# Edits to a minibinder against a Mycolicibacterium DUF732 domain-containing protein

Target, the DUF732 domain-containing protein: MITRRLVQVVSSALVAGAAALGAGLTAAAPAWADVTPQDQQFLDVVKQLEVPVNSDEDAIKIGREVCQSMDAGRVEPVRTVRGLVTGLQNQGLDKGKAANLVRGAVATYCPQYGSLVGR

Starting minibinder: DAEEEFEREVQRMWNRFIDYFDKEDEDADRLLERFWEKAQEFEEAAEEGDEEELEEILEELEELLEELLELLKDD

Modelled complex:
């Protein structure tokens, strides 16, 4: 589940920068210096849905991971969407909030999948 | 306008998915997959400007939605 994605990120991060010095790796890893207009759009969705998040960074991560999951599961798109909604329910969101959060993430970050979730 | 109707059909299908979500109905999921495939065909036809194909696809989307509604009545 989340472990597979974390393993990939760790593998990518350690490779080039660590050989020289840690400062380069640290600078590359935290790329949230500026919130993009797209990220701000999604944060507005999160606020409207009253989804409790620990931070703006966590909310943005969730929205981007929705699209990463949609890309990874594109051969089974309904199963992928169902898994995303179920995963959010397991974190405490009711079905309506979870579904609307997925819909908002798709509309914001990967509108090419919008035909499944409604625009 | 065909694109406005398309968006309404997609939203209607999404609402039905949410309604049956907890039942985990595989037959309904299959209809949704067919609906998505046709929705992608609609978007391609819209880029090409093929209005006759757009109307044919909308009829197929409505048929899939009606088939889903019939399936869900057996709850």
């Amino acid at each position: 589940m989340i472990t597979r994605r974390l393993v990939q990120v760790v593998s990518s991060a350690l490779v080039a920068g660590a050989a020289a010095l840690g400062a380069g790796l640290t600078a590359a890893a935290p790329a949230w210096a500026d919130v993009t207009p797209q990220d701000q759009q999604f944060l507005d969705v999160v606020k409207q849905l009253e989804v409790p998040v620990n931070s703006d960074e966590d909310a943005i991560k969730i929205g981007r991971e929705v699209c990463q999951s949609m890309d990874a599961g594109r051969v089974e798109p309904v199963r992928t969407v169902r898994g995303l909604v179920t995963g959010l329910q397991n974190q405490g969101l009711d079905k309506g909030k979870a579904a609307n959060l997925v819909r908002g993430a798709v509309a914001t970050y990967c509108p090419q999948y919008g035909s499944l979730v409604g625009r | 306008d065909a694109e406005e109707e398309f968006e309404r059909e997609v939203q209607r299908m999404w609402n039905r998915f949410i309604d049956y979500f907890d039942k985990e109905d595989e037959d309904a999921d299959r209809l949704l997959e067919r609906f998505w495939e046709k929705a992608q065909e609609f978007e391609e036809a819209a880029e090409e400007g093929d209005e006759e194909e757009l109307e044919e696809i909308l009829e197929e989307l409505e048929e899939l939605l009606e088939e889903l509604l019939e399936l869900l009545k057996d709850d």

All structures and effects on binding described here were predicted by computation, and none was measured.

## D29->E/E33->L

Binder D29 and E33, in helix 2, both lay against target V78, and D29 formed a salt bridge with target R82. The mutant was predicted to weaken binding. It could not be placed reliably on the target, so its new contacts were unknown.

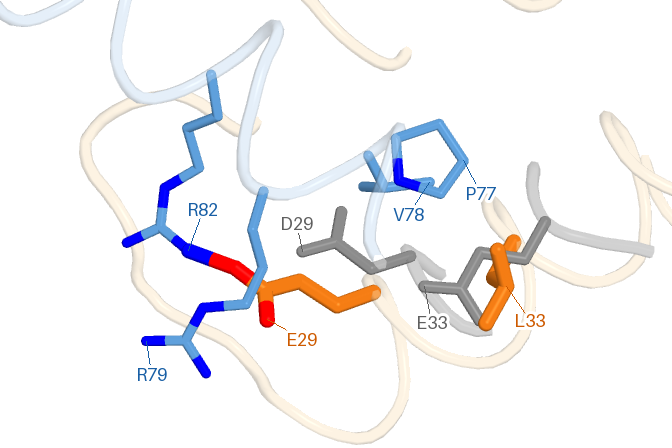
D29->E/E33->L near target V78, R79 and R82, with old side chains in gray, new ones in orange and target residues in blue. Here and below, any dashes link polar atoms that lie close in one sampled model; the text counts only contacts that most of the models share.

## F17->L/I18->K/L32->Y

In binder helix 1, F17 touched target V81 and R82, and I18 touched target K95 and A99; in helix 2, L32 met target V78. These edits were predicted to destabilize the complex greatly. No dependable binding mode emerged, possibly because hydrophobic contact was reduced and a positive charge was brought near target K95.

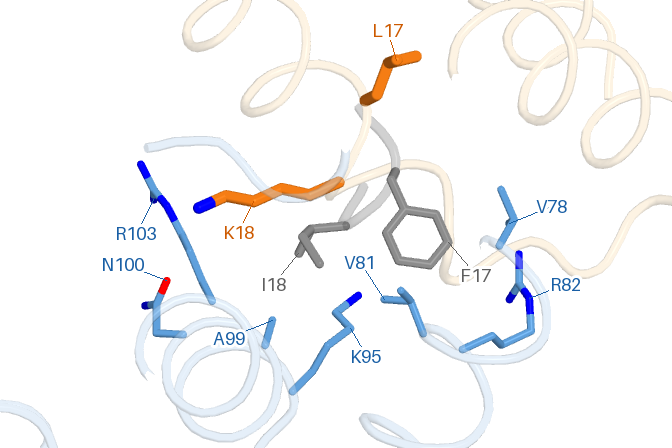
F17->L/I18->K overlaid on the parent pose, near target V81, R82, K95 and A99.

## I18->V/W36->F

Binder I18 contacted target K95 and A99, while W36, in helix 2, rested on target P77 and L116. Shrinking both was predicted to be deleterious. The pose was uncertain, but the smaller side chains may have covered these patches less fully.

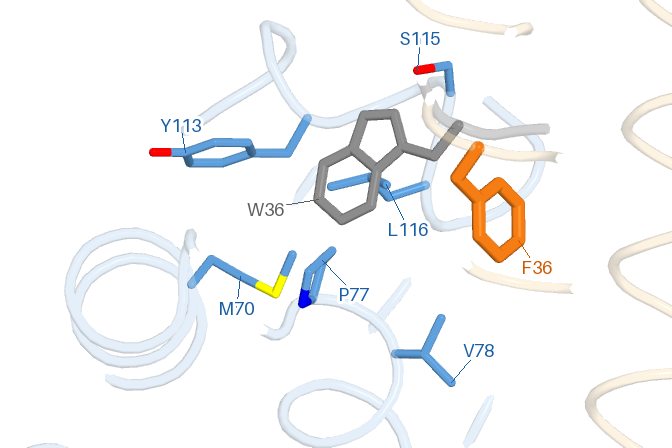
W36->F near target P77, V78, S115 and L116.

## D29->E

This edit lengthened binder D29, which touched target V78 and paired with target R82, by one methylene. Weaker binding was predicted. Although no reliable pose was obtained, the unchanged charge suggested that side-chain length mattered here.

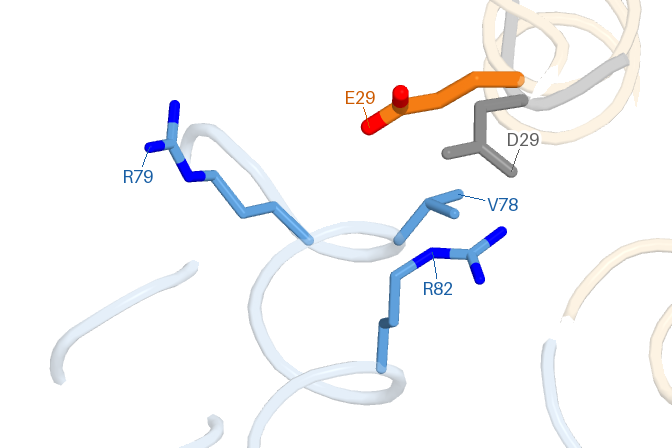
D29->E overlaid on the parent pose, near target V78, R79 and R82.

## F6->N/Y20->D/F21->N

Binder F6 and Y20 grazed target S115 and R82, respectively, and loop residue F21 sat against target R82, V85 and K95. Replacing all three rings with small polar groups was predicted to weaken binding severely. The interface was unresolved, though lost nonpolar contact at position 21 may have contributed.

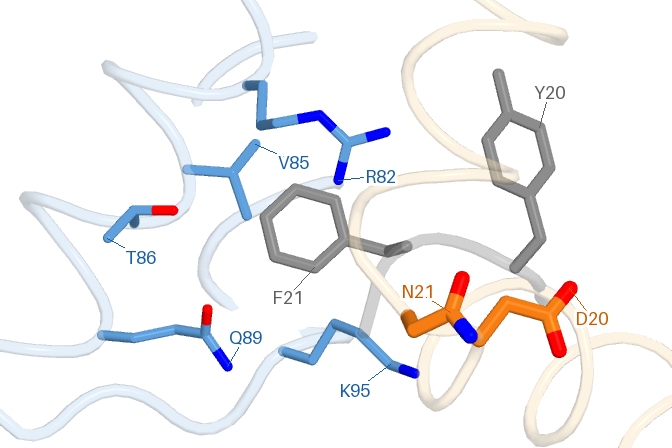
Y20->D/F21->N overlaid on the parent pose, near target R82, V85 and K95.

## A39->G/E43->M

In binder helix 2, A39 brushed target S115 and E43 formed a salt bridge with target R119. The pair of edits was predicted to destabilize the complex. No clear pose resulted; glycine may have loosened the helix, and methionine could not supply the charge.

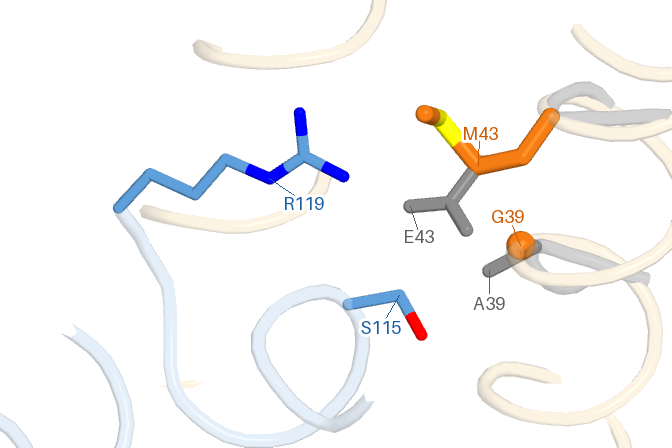
A39->G/E43->M overlaid on the parent pose, near target S115 and R119.

## N15->E/E24->L/D27->E

Binder N15 and D27 had no persistent target contacts, and loop residue E24 only skimmed target R82. The combination was predicted to be strongly deleterious. Its placement was uncertain, and the original contacts did not explain so large an effect.

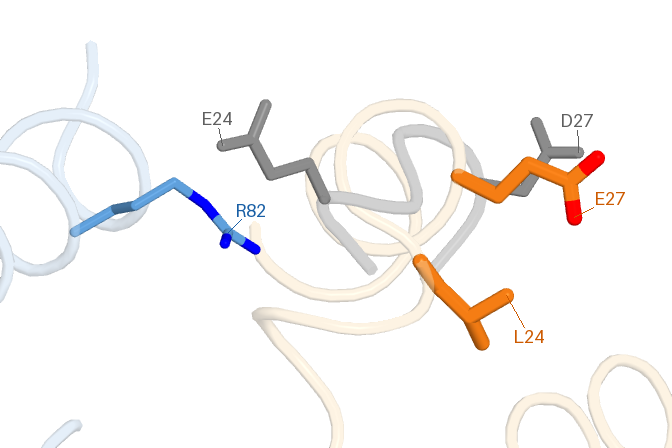
E24->L/D27->E overlaid on the parent pose, near target R82.

## V10->H/D25->W

Binder V10, in helix 1, lay against target S115 and G118, while loop residue D25 lightly touched target R82. Much weaker binding was predicted for the mutant. Either larger side chain may have fitted poorly, but there was no trustworthy pose to check.

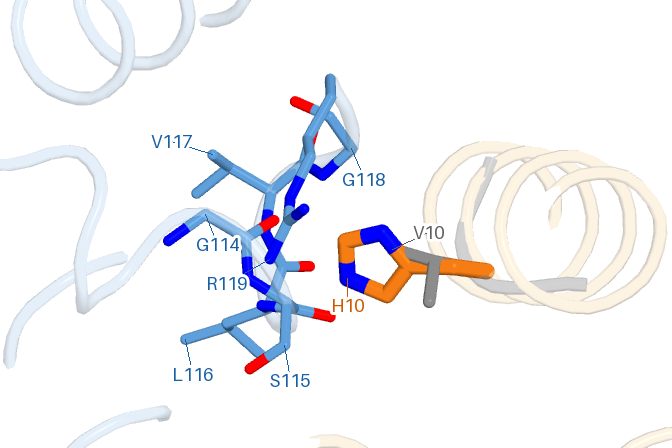
V10->H overlaid on the parent pose, near target S115, G118 and R119.

## A2->L/V10->N

Binder A2 made no lasting target contact, whereas V10 touched target S115 and G118. The mutant was predicted to strengthen binding greatly and became the parent sequence. N10 kept both contacts and added a hydrogen bond to the backbone of target R119. Binder W14 gained contact with target G118, while binder E33 left target V78 and binder E43 lost its salt bridge. The new hydrogen bond plausibly anchored the end of the target chain, although neither edit was tested alone.

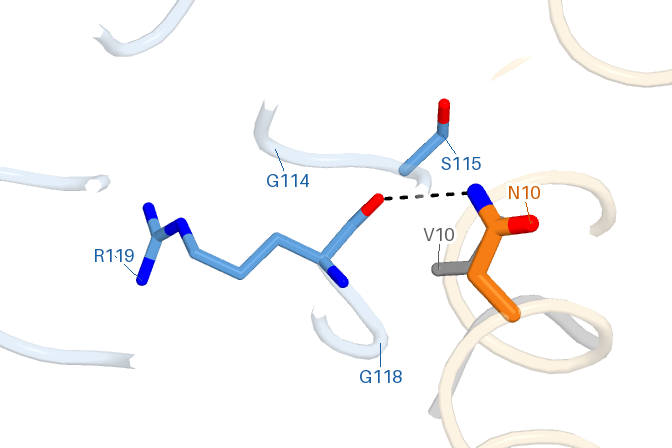
V10->N near target S115, G118 and R119.

## Y20->Q/E24->M

Binder Y20 and E24 each made marginal contact with target R82. Changing both was predicted to destabilize the complex markedly. M24 remained marginal, Q20 had no stable contact, and binder D22 lost its salt bridge to target K95. A shift in the binder loop may have outweighed the contacts gained elsewhere.

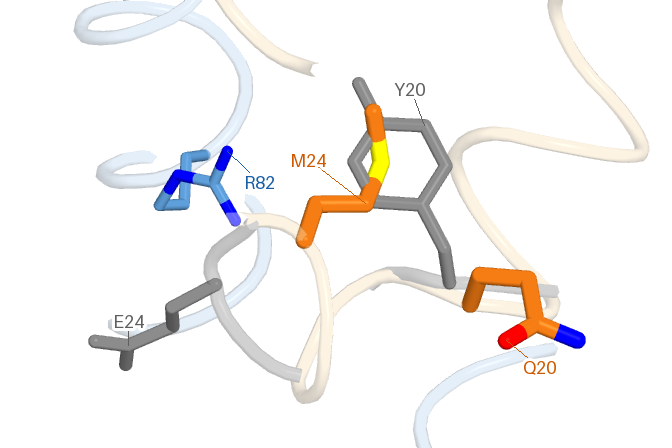
Y20->Q/E24->M near target R82.

## E24->D/D29->F/E43->Q

Binder D29 engaged target V78 and R82, E24 grazed the same arginine, and E43 grazed target Q112 and S115. The edits were predicted to be highly deleterious. F29 lay against target V78 and R79, the salt bridge to target R82 passed to binder D24, and binder W36 lost target V81. A bridge from the loop may have been a poor substitute for one from helix 2.

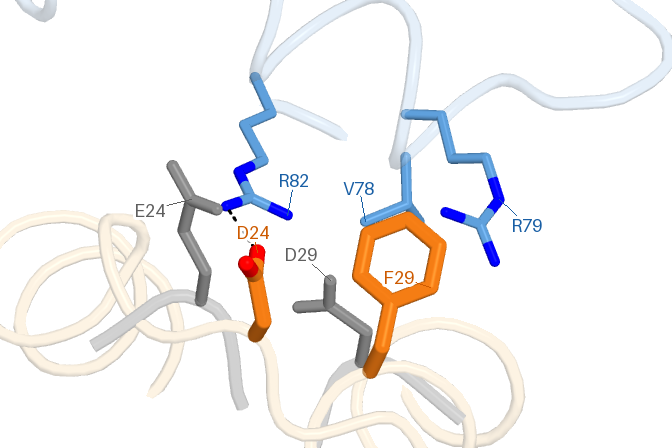
E24->D/D29->F near target V78, R79 and R82.

## F21->V/D22->Q/D29->N

Binder F21 touched target R82, V85 and K95, while D22 and D29 formed salt bridges with target K95 and R82, respectively. Binding was predicted to weaken sharply. V21 preserved the contacts of F21, but both bridges gave way to hydrogen bonds, from Q22 to target Q89 and from N29 to target R82. Removing negative charge beside this basic surface was the likeliest cause.

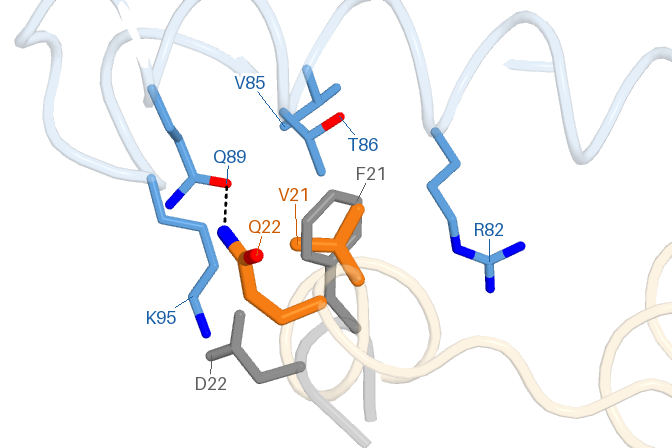
F21->V/D22->Q near target R82, V85, Q89 and K95.

## I18->T/F21->Y/E43->M

Binder I18 leaned on target K95, F21 on target R82, V85 and K95, and E43 only faintly on target Q112 and S115. This mutant was predicted to be deleterious. Y21 added contact with target T86 and a hydrogen bond to target Q89, and M43 met target S115 and R119. However, T18 kept only its backbone hydrogen bond to target K95, and binder N10 lost its bond to target R119. These losses may have exceeded the gains.

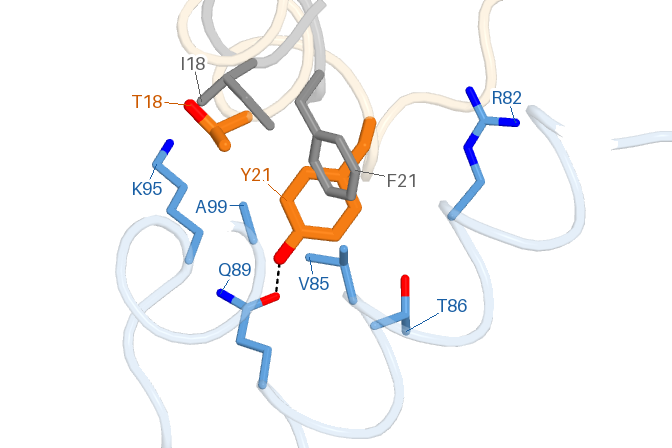
I18->T/F21->Y near target R82, V85, T86, Q89 and K95.

## W36->I

Binder W36 covered target P77, V78, V81 and L116 and hydrogen-bonded to the backbone of target S115. Isoleucine was predicted to destabilize the complex substantially. Of those partners, it retained only P77 and L116, suggesting that this hydrophobic patch needed a broader side chain, a hydrogen-bond donor or both.

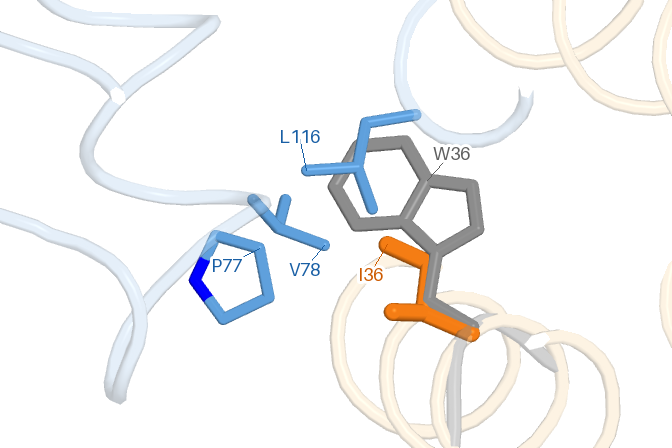
W36->I near target P77, V78 and L116, with the parent binder overlaid on the new pose.

## Q11->D

Binder Q11, in helix 1, hydrogen-bonded to target R103. The edit was predicted to weaken binding, even though D11 formed a salt bridge with that arginine. The contacts did not account for this; the poor helix propensity of aspartate was one possible reason.

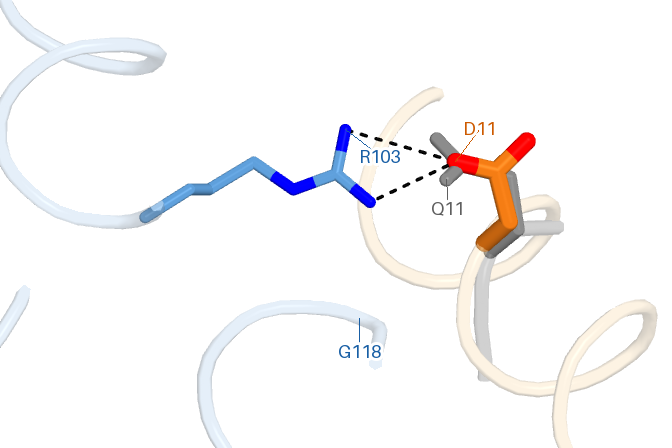
Q11->D near target R103 and G118.

## W36->Y

Tyrosine replaced binder W36, which spanned target P77, V78, V81 and L116 and bonded to the target S115 backbone. The edit was predicted to stabilize the complex and entered the parent sequence. Y36 touched target P77, V78 and L116 and hydrogen-bonded to the backbone of the last. Binder E33 regained target V78, while binder F17 lost target V81. Unlike isoleucine, tyrosine kept both an aromatic face and a donor, perhaps in a better-fitting shape than tryptophan.

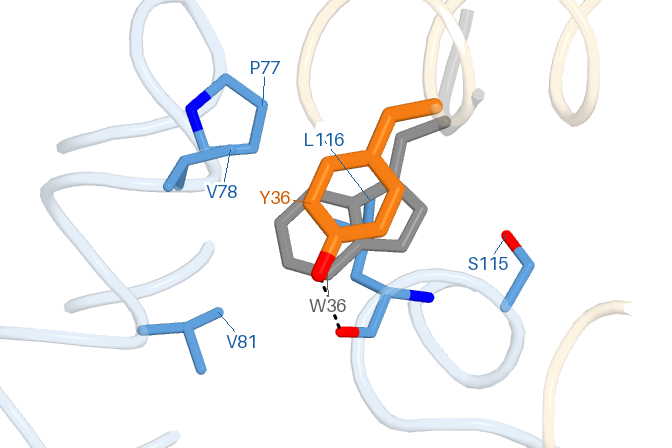
W36->Y near target P77, V78, V81, S115 and L116.

## E5->R/F21->V/F35->H

Binder E5 and F35 had no consistent target contacts, and F21 rested on target R82, V85 and K95. Together the edits were predicted to be beneficial, and the mutant became the parent sequence. R5 and H35 stayed outside the interface, and V21 kept the contacts of F21. Binder F17 regained target V81, binder I18 reached target V85, and binder D22 added a hydrogen bond to target Q89. Valine may have let its neighbors settle closer, now with D22 and D29 intact, but its contribution was not isolated.

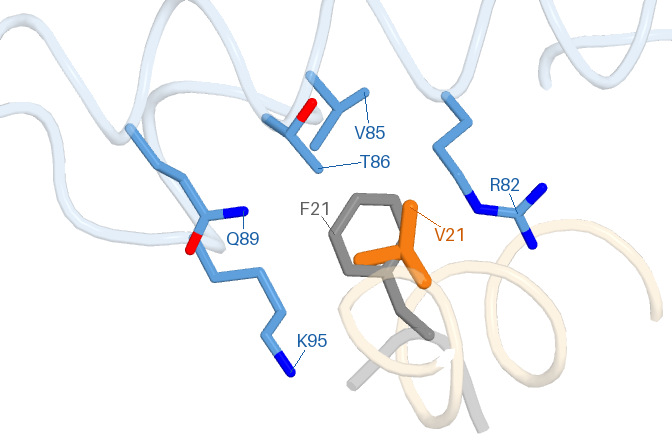
F21->V near target R82, V85, Q89 and K95.

## Q11->E/L71->V/L72->V

Binder Q11 hydrogen-bonded to target R103, while L71 and L72, in helix 3, lay outside the interface. A less stable complex was predicted. E11 only brushed target R103 and G118. Either the lost hydrogen bond or a weakening of helix 3 by the valines could have been responsible.

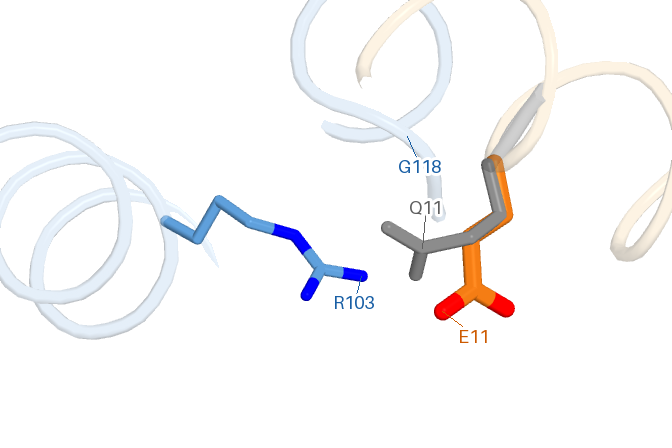
Q11->E near target R103 and G118.

## M13->A/D29->E/A39->S

Binder M13 had no sustained target contact, D29 engaged target V78 and R82, and A39 skimmed target S115. The edits were predicted to weaken binding greatly. S39 hydrogen-bonded to target S115, but E29 paired with target R79 instead of R82. Binder F17 and Y20 gained contacts, while binder I18 lost target V85 and binder D22 lost target Q89. The longer acid, or space left by M13->A, may have shifted the interface.

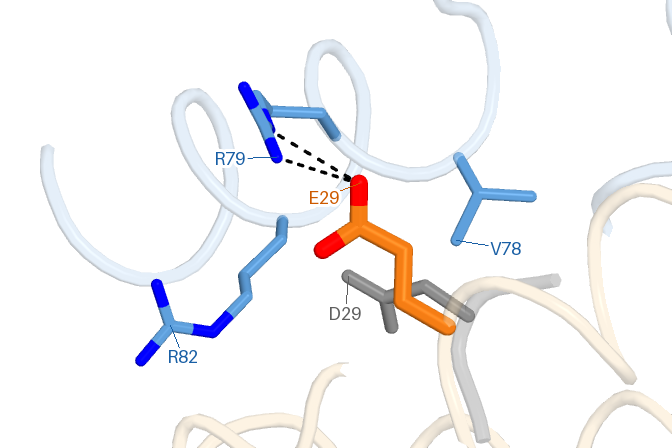
D29->E near target V78, R79 and R82.

## Final design and preferences of the target

The best design carried A2->L/E5->R/V10->N/F21->V/F35->H/W36->Y and was predicted to bind far more strongly than the starting minibinder.

Final sequence: DLEERFERENQRMWNRFIDYVDKEDEDADRLLERHYEKAQEFEEAAEEGDEEELEEILEELEELLEELLELLKDD

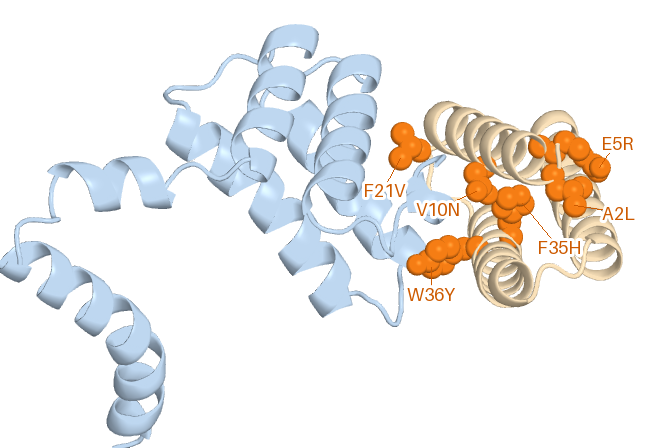
The final complex, with the target in pale blue, the binder in pale orange and side chains that differ from the start as orange spheres.

The predictions favored a hydrophobic center, in which binder W14, F17, I18 and V21 together covered target V81, V85, A99 and V117, and binder L32 met target V78. W14 was never edited, so its importance was inferred from contacts alone. Against target P77 and L116, binder position 36 did best with an aromatic hydrogen-bond donor, tyrosine ahead of tryptophan.

Around this center, the predictions favored aspartates at binder positions 22 and 29 for target K95 and R82, glutamine at 11 for target R103, and asparagine at 10 for the backbone of target R119. The support for N10, V21 and D22 came only from combined edits.

Single edits argued against lengthening binder D29, placing isoleucine at 36 or placing aspartate at 11. Combinations that neutralized the aspartates at 22 and 29, made positions 18 or 21 more polar, or altered Y20 or E24 were also disfavored. A new salt bridge or hydrogen bond did not by itself ensure stronger predicted binding.